# Designing a helical minibinder for an MPN domain

This site asks a binder to cover exposed aromatic and aliphatic side chains while accommodating the charged groups among them. Burying a greasy surface is generally favourable, but burying a charge without a partner is costly. The target is an MPN domain-containing protein from Rhodospirillales, and the binder has 93 residues.

Target sequence: MIEIKQFIFDQVTLAAEDAYPFECCGLLTGSRNNKQQTRVIRAVPSPNVTCGDPRVSFEIDPQIRFDLMRQIFGSSKNEKIIGHYHSHPDRPPLPSARDLAMAYEPELIWFIIGVSYGETVATAAHLLNSTGIAFTELKIVISEQKKLE

Starting binder: MSFEEIKRRAWEHAKEILEEGEGPPETAELFYDLAMLAAHIARGGRDLERELRIAEQRREAVEELRRELGPDDEHARRLAELVEALIEALRRA

Computed backbone of the complex, before any changes:
């Protein structure tokens, strides 16, 4: 399963709606307490740098990923890049054949936001399996977080 | 070495580290970063001049890692080889 706080969920769905009819994208960071549970810590937006049609394709800026990776290296937190998010304007939240052909990091989470007429209509999370050839759908758990301090 | 081959080798090294549990996780992340950069370039990425500059940033990061891990660290040596191959391929493109 993947746990995401409400404010992060809102951040990525609003970004998807704002980008309609184009695909938005960005990175997800998080931690894994065990092999079965992943908790999202941050959503980090990226420009869509696809050289194709941005209505049906996305690519995360390699500089955004590199900068985030370096920041995480310098941190004492148990935080790592766990995946990415992107939107599907007027398409279901399922990985495309193109997405699978470009997927090469195993155990990466693909958080996909379906947007219809500028509104979020579905979300799904997928995990690329350890062999890198198929996606498994993950249960999304949205948690409300009140400050405990 | 072609961008596609650089991508494949970098990804294989990252996977080996993660599956075998050897080496620092930061090393695997750098291999993955190189694979993604090579894939981006192979797909007809951006301005080749910009891509060369960002590849040189990877060289700096790998050199820092090598100083930290020591000259005999095999993963850091392989990273250095691949980043140099990427820069050389970009200069020929």
């Amino acid at each position: 399963m993947i746990e995401i706080k409400q404010f992060i969920f809102d951040q990525v769905t609003l970004a998807a709606e704002d980008a309609y009819p184009f695909e938005c994208c960005g990175l997800l960071t998080g931690s894994r307490n065990n092999k079965q549970q992943t908790r999202v810590i941050r959503a980090v937006p990226s420009p869509n740098v696809t050289c194709g049609d941005p209505r049906v394709s996305f690519e995360i800026d390699p500089q955004i990923r590199f900068d985030l990776m370096r920041q995480i290296f310098g941190s004492s937190k148990n935080e790592k890049i766990i995946g990415h998010y992107h939107s599907h304007p007027d398409r279901p939240p399922l990985p495309s054949a193109r997405d699978l052909a470009m997927a090469y990091e195993p155990e990466l989470i693909w958080f996909i936001i379906g947007v219809s007429y500028g509104e979020t209509v579905a979300t799904a999370a997928h995990l690329l399996n350890s062999t890198g050839i198929a996606f498994t759908e993950l249960k999304i758990v949205i948690s409300e977080q009140k400050k405990l301090e | 070495m072609s961008f596609e081959e650089i991508k494949r080798r970098a990804w294989e090294h990252a996977k080996e580290i993660l599956e075998e549990g050897e080496g620092p996780p930061e090393t695997a992340e750098l291999f993955y970063d190189l694979a993604m950069l090579a894939a981006h370039i192979a797909r007809g990425g951006r301005d080749l001049e910009r891509e060369l500059r960002i590849a040189e940033q990877r060289r700096e990061a790998v050199e820092e890692l090598r100083r930290e891990l020591g000259p005999d660290d095999e993963h850091a040596r392989r990273l250095a080889e691949l980043v140099e191959a990427l820069i050389e391929a970009l200069r020929r493109a």

Every structure here is a prediction, and the binding labels rest on computed assessments of those interfaces, not on measurements. Each mutant is compared with the baseline, the best design so far.

## The acidic loop and the aromatic patch

The mutant with R43W and Q57M is a far poorer predicted binder. In the baseline, binder Arg43 on helix 2 forms a salt bridge with target Glu59, while Gln57 on helix 3 hydrogen-bonds to target Gln63 and rests against Phe66. The mutant has no reliable placement. Losing either polar pairing could be responsible.

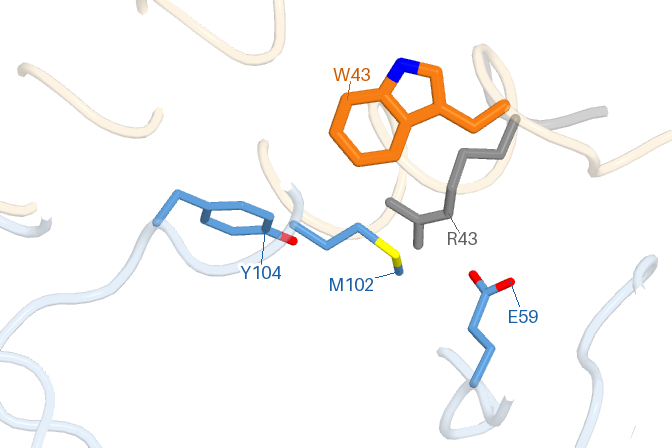
R43W near target Glu59, Met102 and Tyr104, overlaid on the earlier pose, with the old side chain gray, the new one orange and target residues blue. Each close-up shows one of several predicted models, with close polar atoms joined by dashes; only those that persist from model to model count as bonds in the text.

Combining H40F with R43I is predicted to be very harmful. Binder His40 hydrogen-bonds to target Glu59 and lies against Pro62. With both positions hydrophobic, the model cannot settle on a complex, perhaps because Glu59 is left without either polar partner.

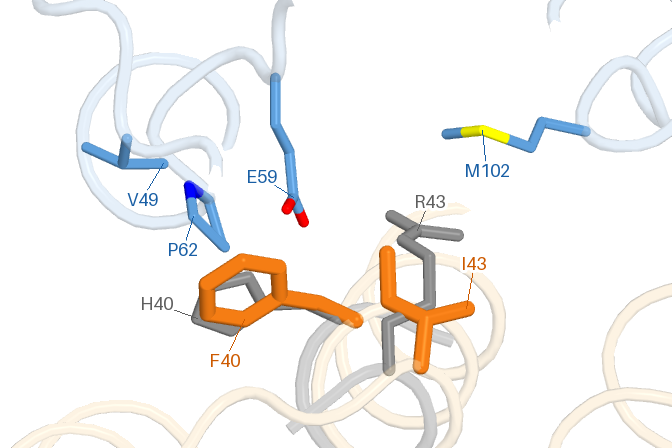
H40F and R43I, overlaid on the earlier pose, with target Val49, Glu59, Pro62 and Met102.

E26Y with E64L is predicted to be harmless, though no improvement. On helix 2, tyrosine leans on target Phe73 as Glu26 does. On helix 3, leucine gives up Glu64's salt bridge to target Arg70. Elsewhere, binder Lys7 reaches target Tyr104, while Glu29 loses its bridge to target Arg65. Gains and losses may cancel, and the baseline stays.

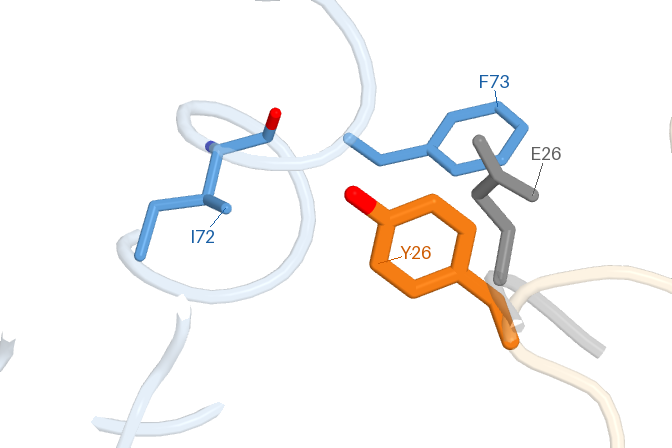
E26Y beside target Ile72 and Phe73.

W11K and D33N together give a much poorer predicted binder. Binder Trp11, on helix 1, packs against target Tyr104 and hydrogen-bonds to its backbone. Asp33, on helix 2, only grazes target Pro62, Arg65 and Phe66. The mutant cannot be placed with confidence, so the lost ring and the lost negative charge both remain suspects.

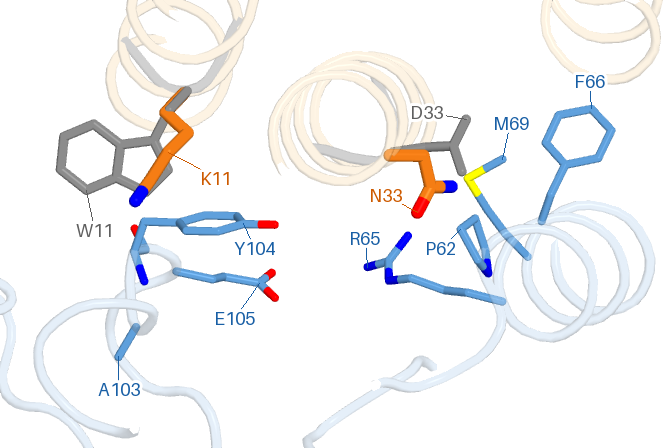
D33N and W11K, overlaid on the earlier pose, with target Pro62, Arg65, Phe66, Met69, Ala103, Tyr104 and Glu105.

Pairing E26R with R43H is predicted to be harmful, and yields no dependable pose. Arginine at binder position 26 puts a positive charge by target Phe73, near Arg70. Histidine at 43 is shorter and mostly neutral, so it is unlikely to reproduce the bridge to target Glu59.

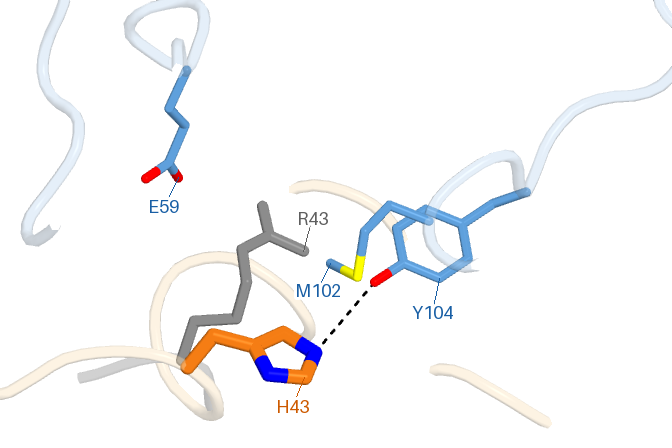
R43H with target Glu59, Met102 and Tyr104.

## The central helix and its flanking loops

The mutant carrying L18Y and Y32I is a better predicted binder and becomes the baseline. Position 18, on helix 1, makes no lasting target contact before or after. On helix 2, Ile32 keeps the tyrosine's packing against target Arg65 and Glu105 but lets go of Tyr104. Binder Asp33 now meets target Phe66 and His40 meets Val49, while the Leu37 contact with target Pro62 and the Arg50 bridge to target Asp61 fade. The smaller side chain may let helix 2 settle differently, although neither edit is tested alone.

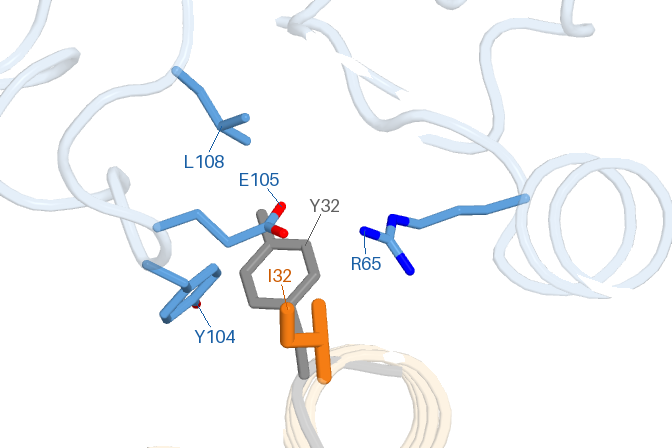
Y32I among target Arg65, Tyr104, Glu105 and Leu108.

Q57S with R58P makes a far poorer predicted binder. Binder Gln57 and Arg58 each hydrogen-bond to target Gln63 and pack against Phe66. Serine has little reach, and proline lacks the backbone NH that a helix needs. A distorted helix 3 could explain why no convincing complex emerges.

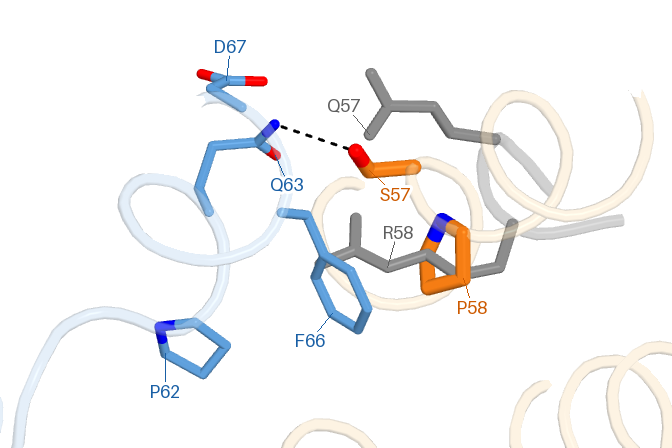
Q57S and R58P with target Pro62, Gln63, Phe66 and Asp67.

Together, E26A and L30V are predicted to be harmful. In this baseline, binder Glu26 forms a salt bridge with target Arg70 as well as touching Phe73, and alanine keeps only the latter contact. Valine at 30 still meets target Met69, as leucine does. The missing bridge or the thinner hydrophobic cover could account for the decline.

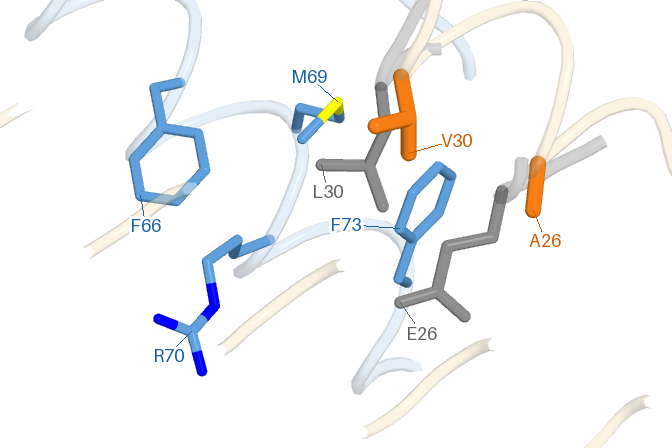
L30V and E26A facing target Phe66, Met69, Arg70 and Phe73.

L37I plus I54T is predicted to be highly harmful, leaving the pose uncertain. In the baseline, binder Leu37 only brushes target Pro62, and Ile54 only brushes Gln63. Such slight contacts do not explain the result. The edits may instead disturb how helices 2 and 3 pack together.

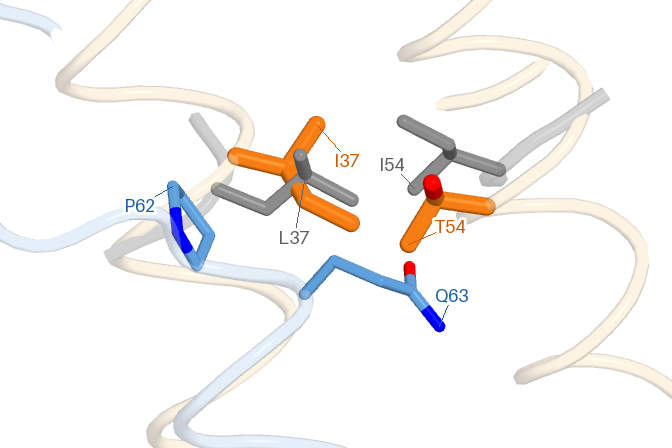
L37I and I54T, overlaid on the earlier pose, near target Pro62 and Gln63.

## The rim around target Phe73 and Tyr104

With P25V and E64M, the mutant is neither a better nor a poorer predicted binder, and the baseline stays. Valine, at the start of helix 2, takes over proline's contact with target Phe73. Methionine at 64 hardly reaches target Arg70. For a second time, the Glu64 salt bridge looks dispensable.

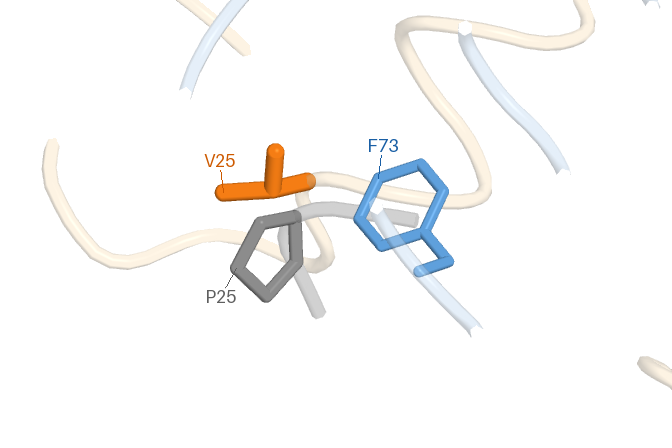
P25V against target Phe73.

The pair K7E and P25E is predicted to be helpful and is carried forward. On helix 1, Glu7 gives up lysine's contact with target Tyr104. Binder Glu25 keeps the Phe73 contact and also reaches target Lys80, packing against it and forming a salt bridge. Since valine offers packing without any evident gain, the charge pair is a plausible cause, though K7E may contribute.

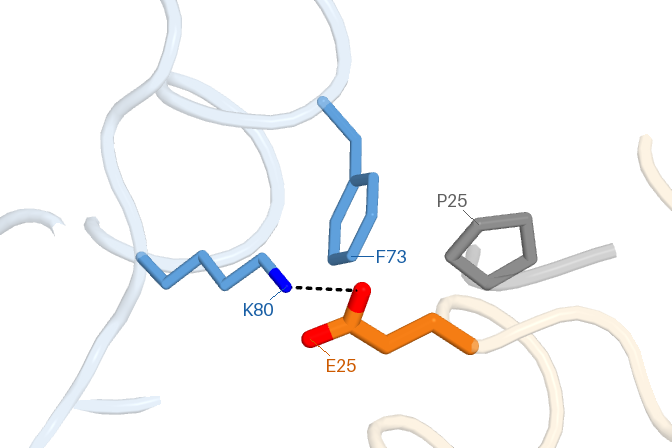
P25E with target Phe73 and Lys80.

Introducing Y18E and L30K produces a much poorer predicted binder, with no trustworthy pose. Binder Tyr18 just skims target Pro106, whereas Leu30 rests on Met69. Lysine at 30 would bring a charge onto a hydrophobic patch near target arginines. Glutamate at 18 might also be repelled by target Glu105.

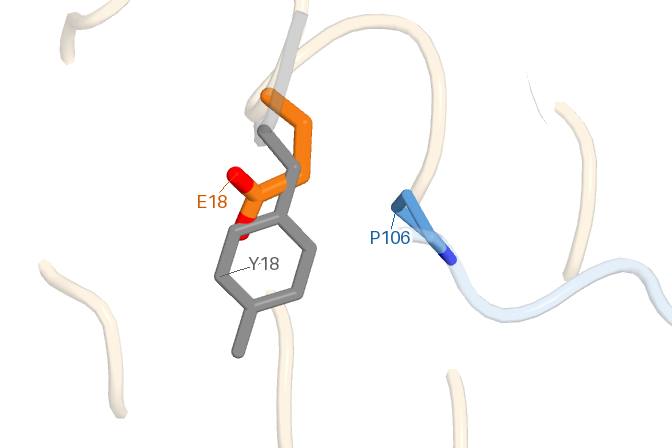
Y18E, overlaid on the earlier pose, near target Pro106.

W11R with R58M gives a far better predicted binder, which becomes the baseline. Binder Arg11 keeps tryptophan's packing on target Tyr104 but not on Glu105. Met58 stays against target Phe66 and drops the hydrogen bond to Gln63. Helix 2 gains contacts: Glu29 makes a backbone hydrogen bond with target Arg65, Asp33 forms a salt bridge with it, and Met36 packs on Tyr104.

Arginine's flat guanidinium group suits an aromatic ring, as does methionine's flexible chain, but the credit cannot be divided. Position 11 evidently does not require tryptophan, so the earlier W11K and D33N result may reflect lysine specifically or the loss of Asp33.

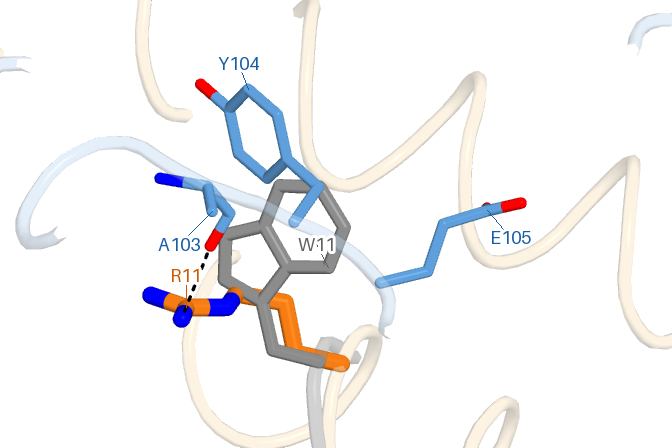
W11R beside target Ala103, Tyr104 and Glu105.

## Charged residues along helix 2

The charge reversals E25K and E29R are predicted to be very harmful. Binder Lys25 loses its hold on target Phe73 and Lys80. Arg29 still touches target Met69 and turns an unfavourable approach to Glu105 into a salt bridge, but abandons Arg65 and Phe73. Binder Tyr18 gains contacts with target Glu105 and Pro106, while Glu26 leaves Arg70 and Leu30 leaves Phe66 and Met69. The new contacts apparently cannot repay this loosening of helix 2.

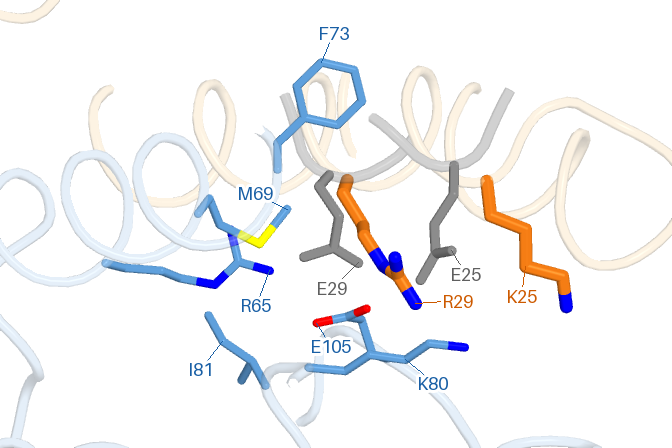
E29R and E25K with target Arg65, Met69, Phe73, Lys80, Ile81 and Glu105.

R43Q with G44T is predicted to be harmless, with no gain, and is not kept. In this baseline, binder Arg43 hydrogen-bonds to target Tyr104, whereas glutamine only grazes Cys51 and Glu59. Loop position 44 brushes target Cys51 as either glycine or threonine. Arginine is thus not essential here. The earlier declines involving position 43 could stem from the particular replacements, their partner edits or the different baseline.

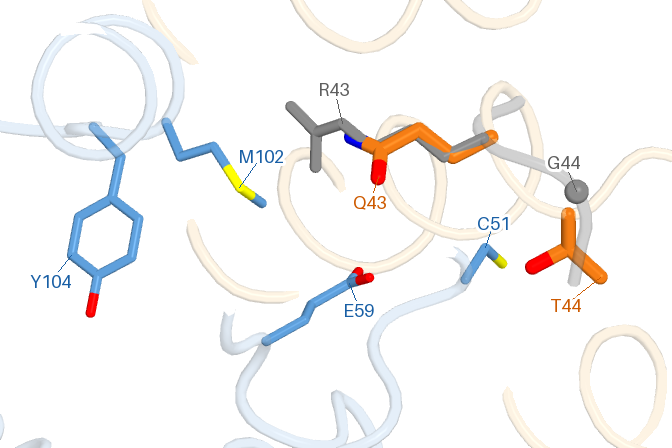
R43Q and G44T near target Cys51, Glu59, Met102 and Tyr104.

## What this target wants from a binder

The best design carries K7E, W11R, L18Y, P25E, Y32I and R58M. It is a far better predicted binder than the starting design, and its interface is modelled with confidence.

Final binder: MSFEEIERRAREHAKEIYEEGEGPEETAELFIDLAMLAAHIARGGRDLERELRIAEQMREAVEELRRELGPDDEHARRLAELVEALIEALRRA

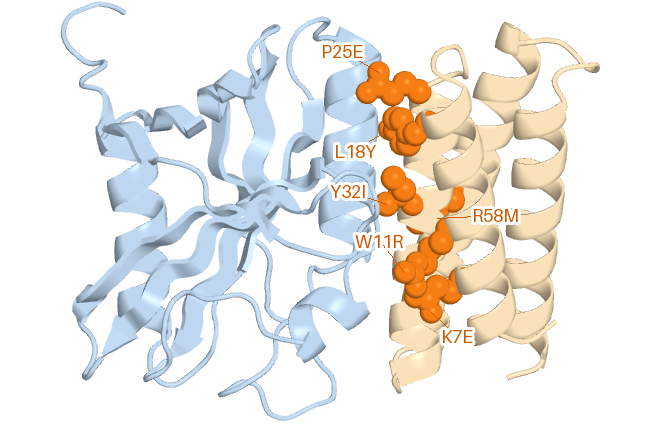
The final complex, with the target pale blue, the binder pale orange and side chains that differ from the start as orange spheres.

The predictions favor an acidic face on helix 2. Binder Glu25 pairs with target Lys80, Glu26 with Arg70, and Glu29 and Asp33 with Arg65. Tyrosine is tolerated at 26, at least on the starting design.

They also favor hydrophobic cover among those charges: binder Leu30 on target Phe66 and Met69, Met58 on Phe66, Leu37 on Pro62, and Ile32 and Met36 against Arg65. Binder Arg11 covers target Tyr104, while His40 and Gln57 supply hydrogen bonds to target Glu59 and Gln63. Position 64 accepts leucine or methionine, and 43 accepts glutamine in the final setting.

Because every edit comes with a partner, the cautions apply to combinations. The predictions disfavor positive charges at binder positions 25, 26, 29 and 30, shrinking 26 and 30 together, and making both 40 and 43 hydrophobic. They also argue against proline within helix 3, and against assuming that lightly contacting residues such as Leu37 and Ile54 are free to change.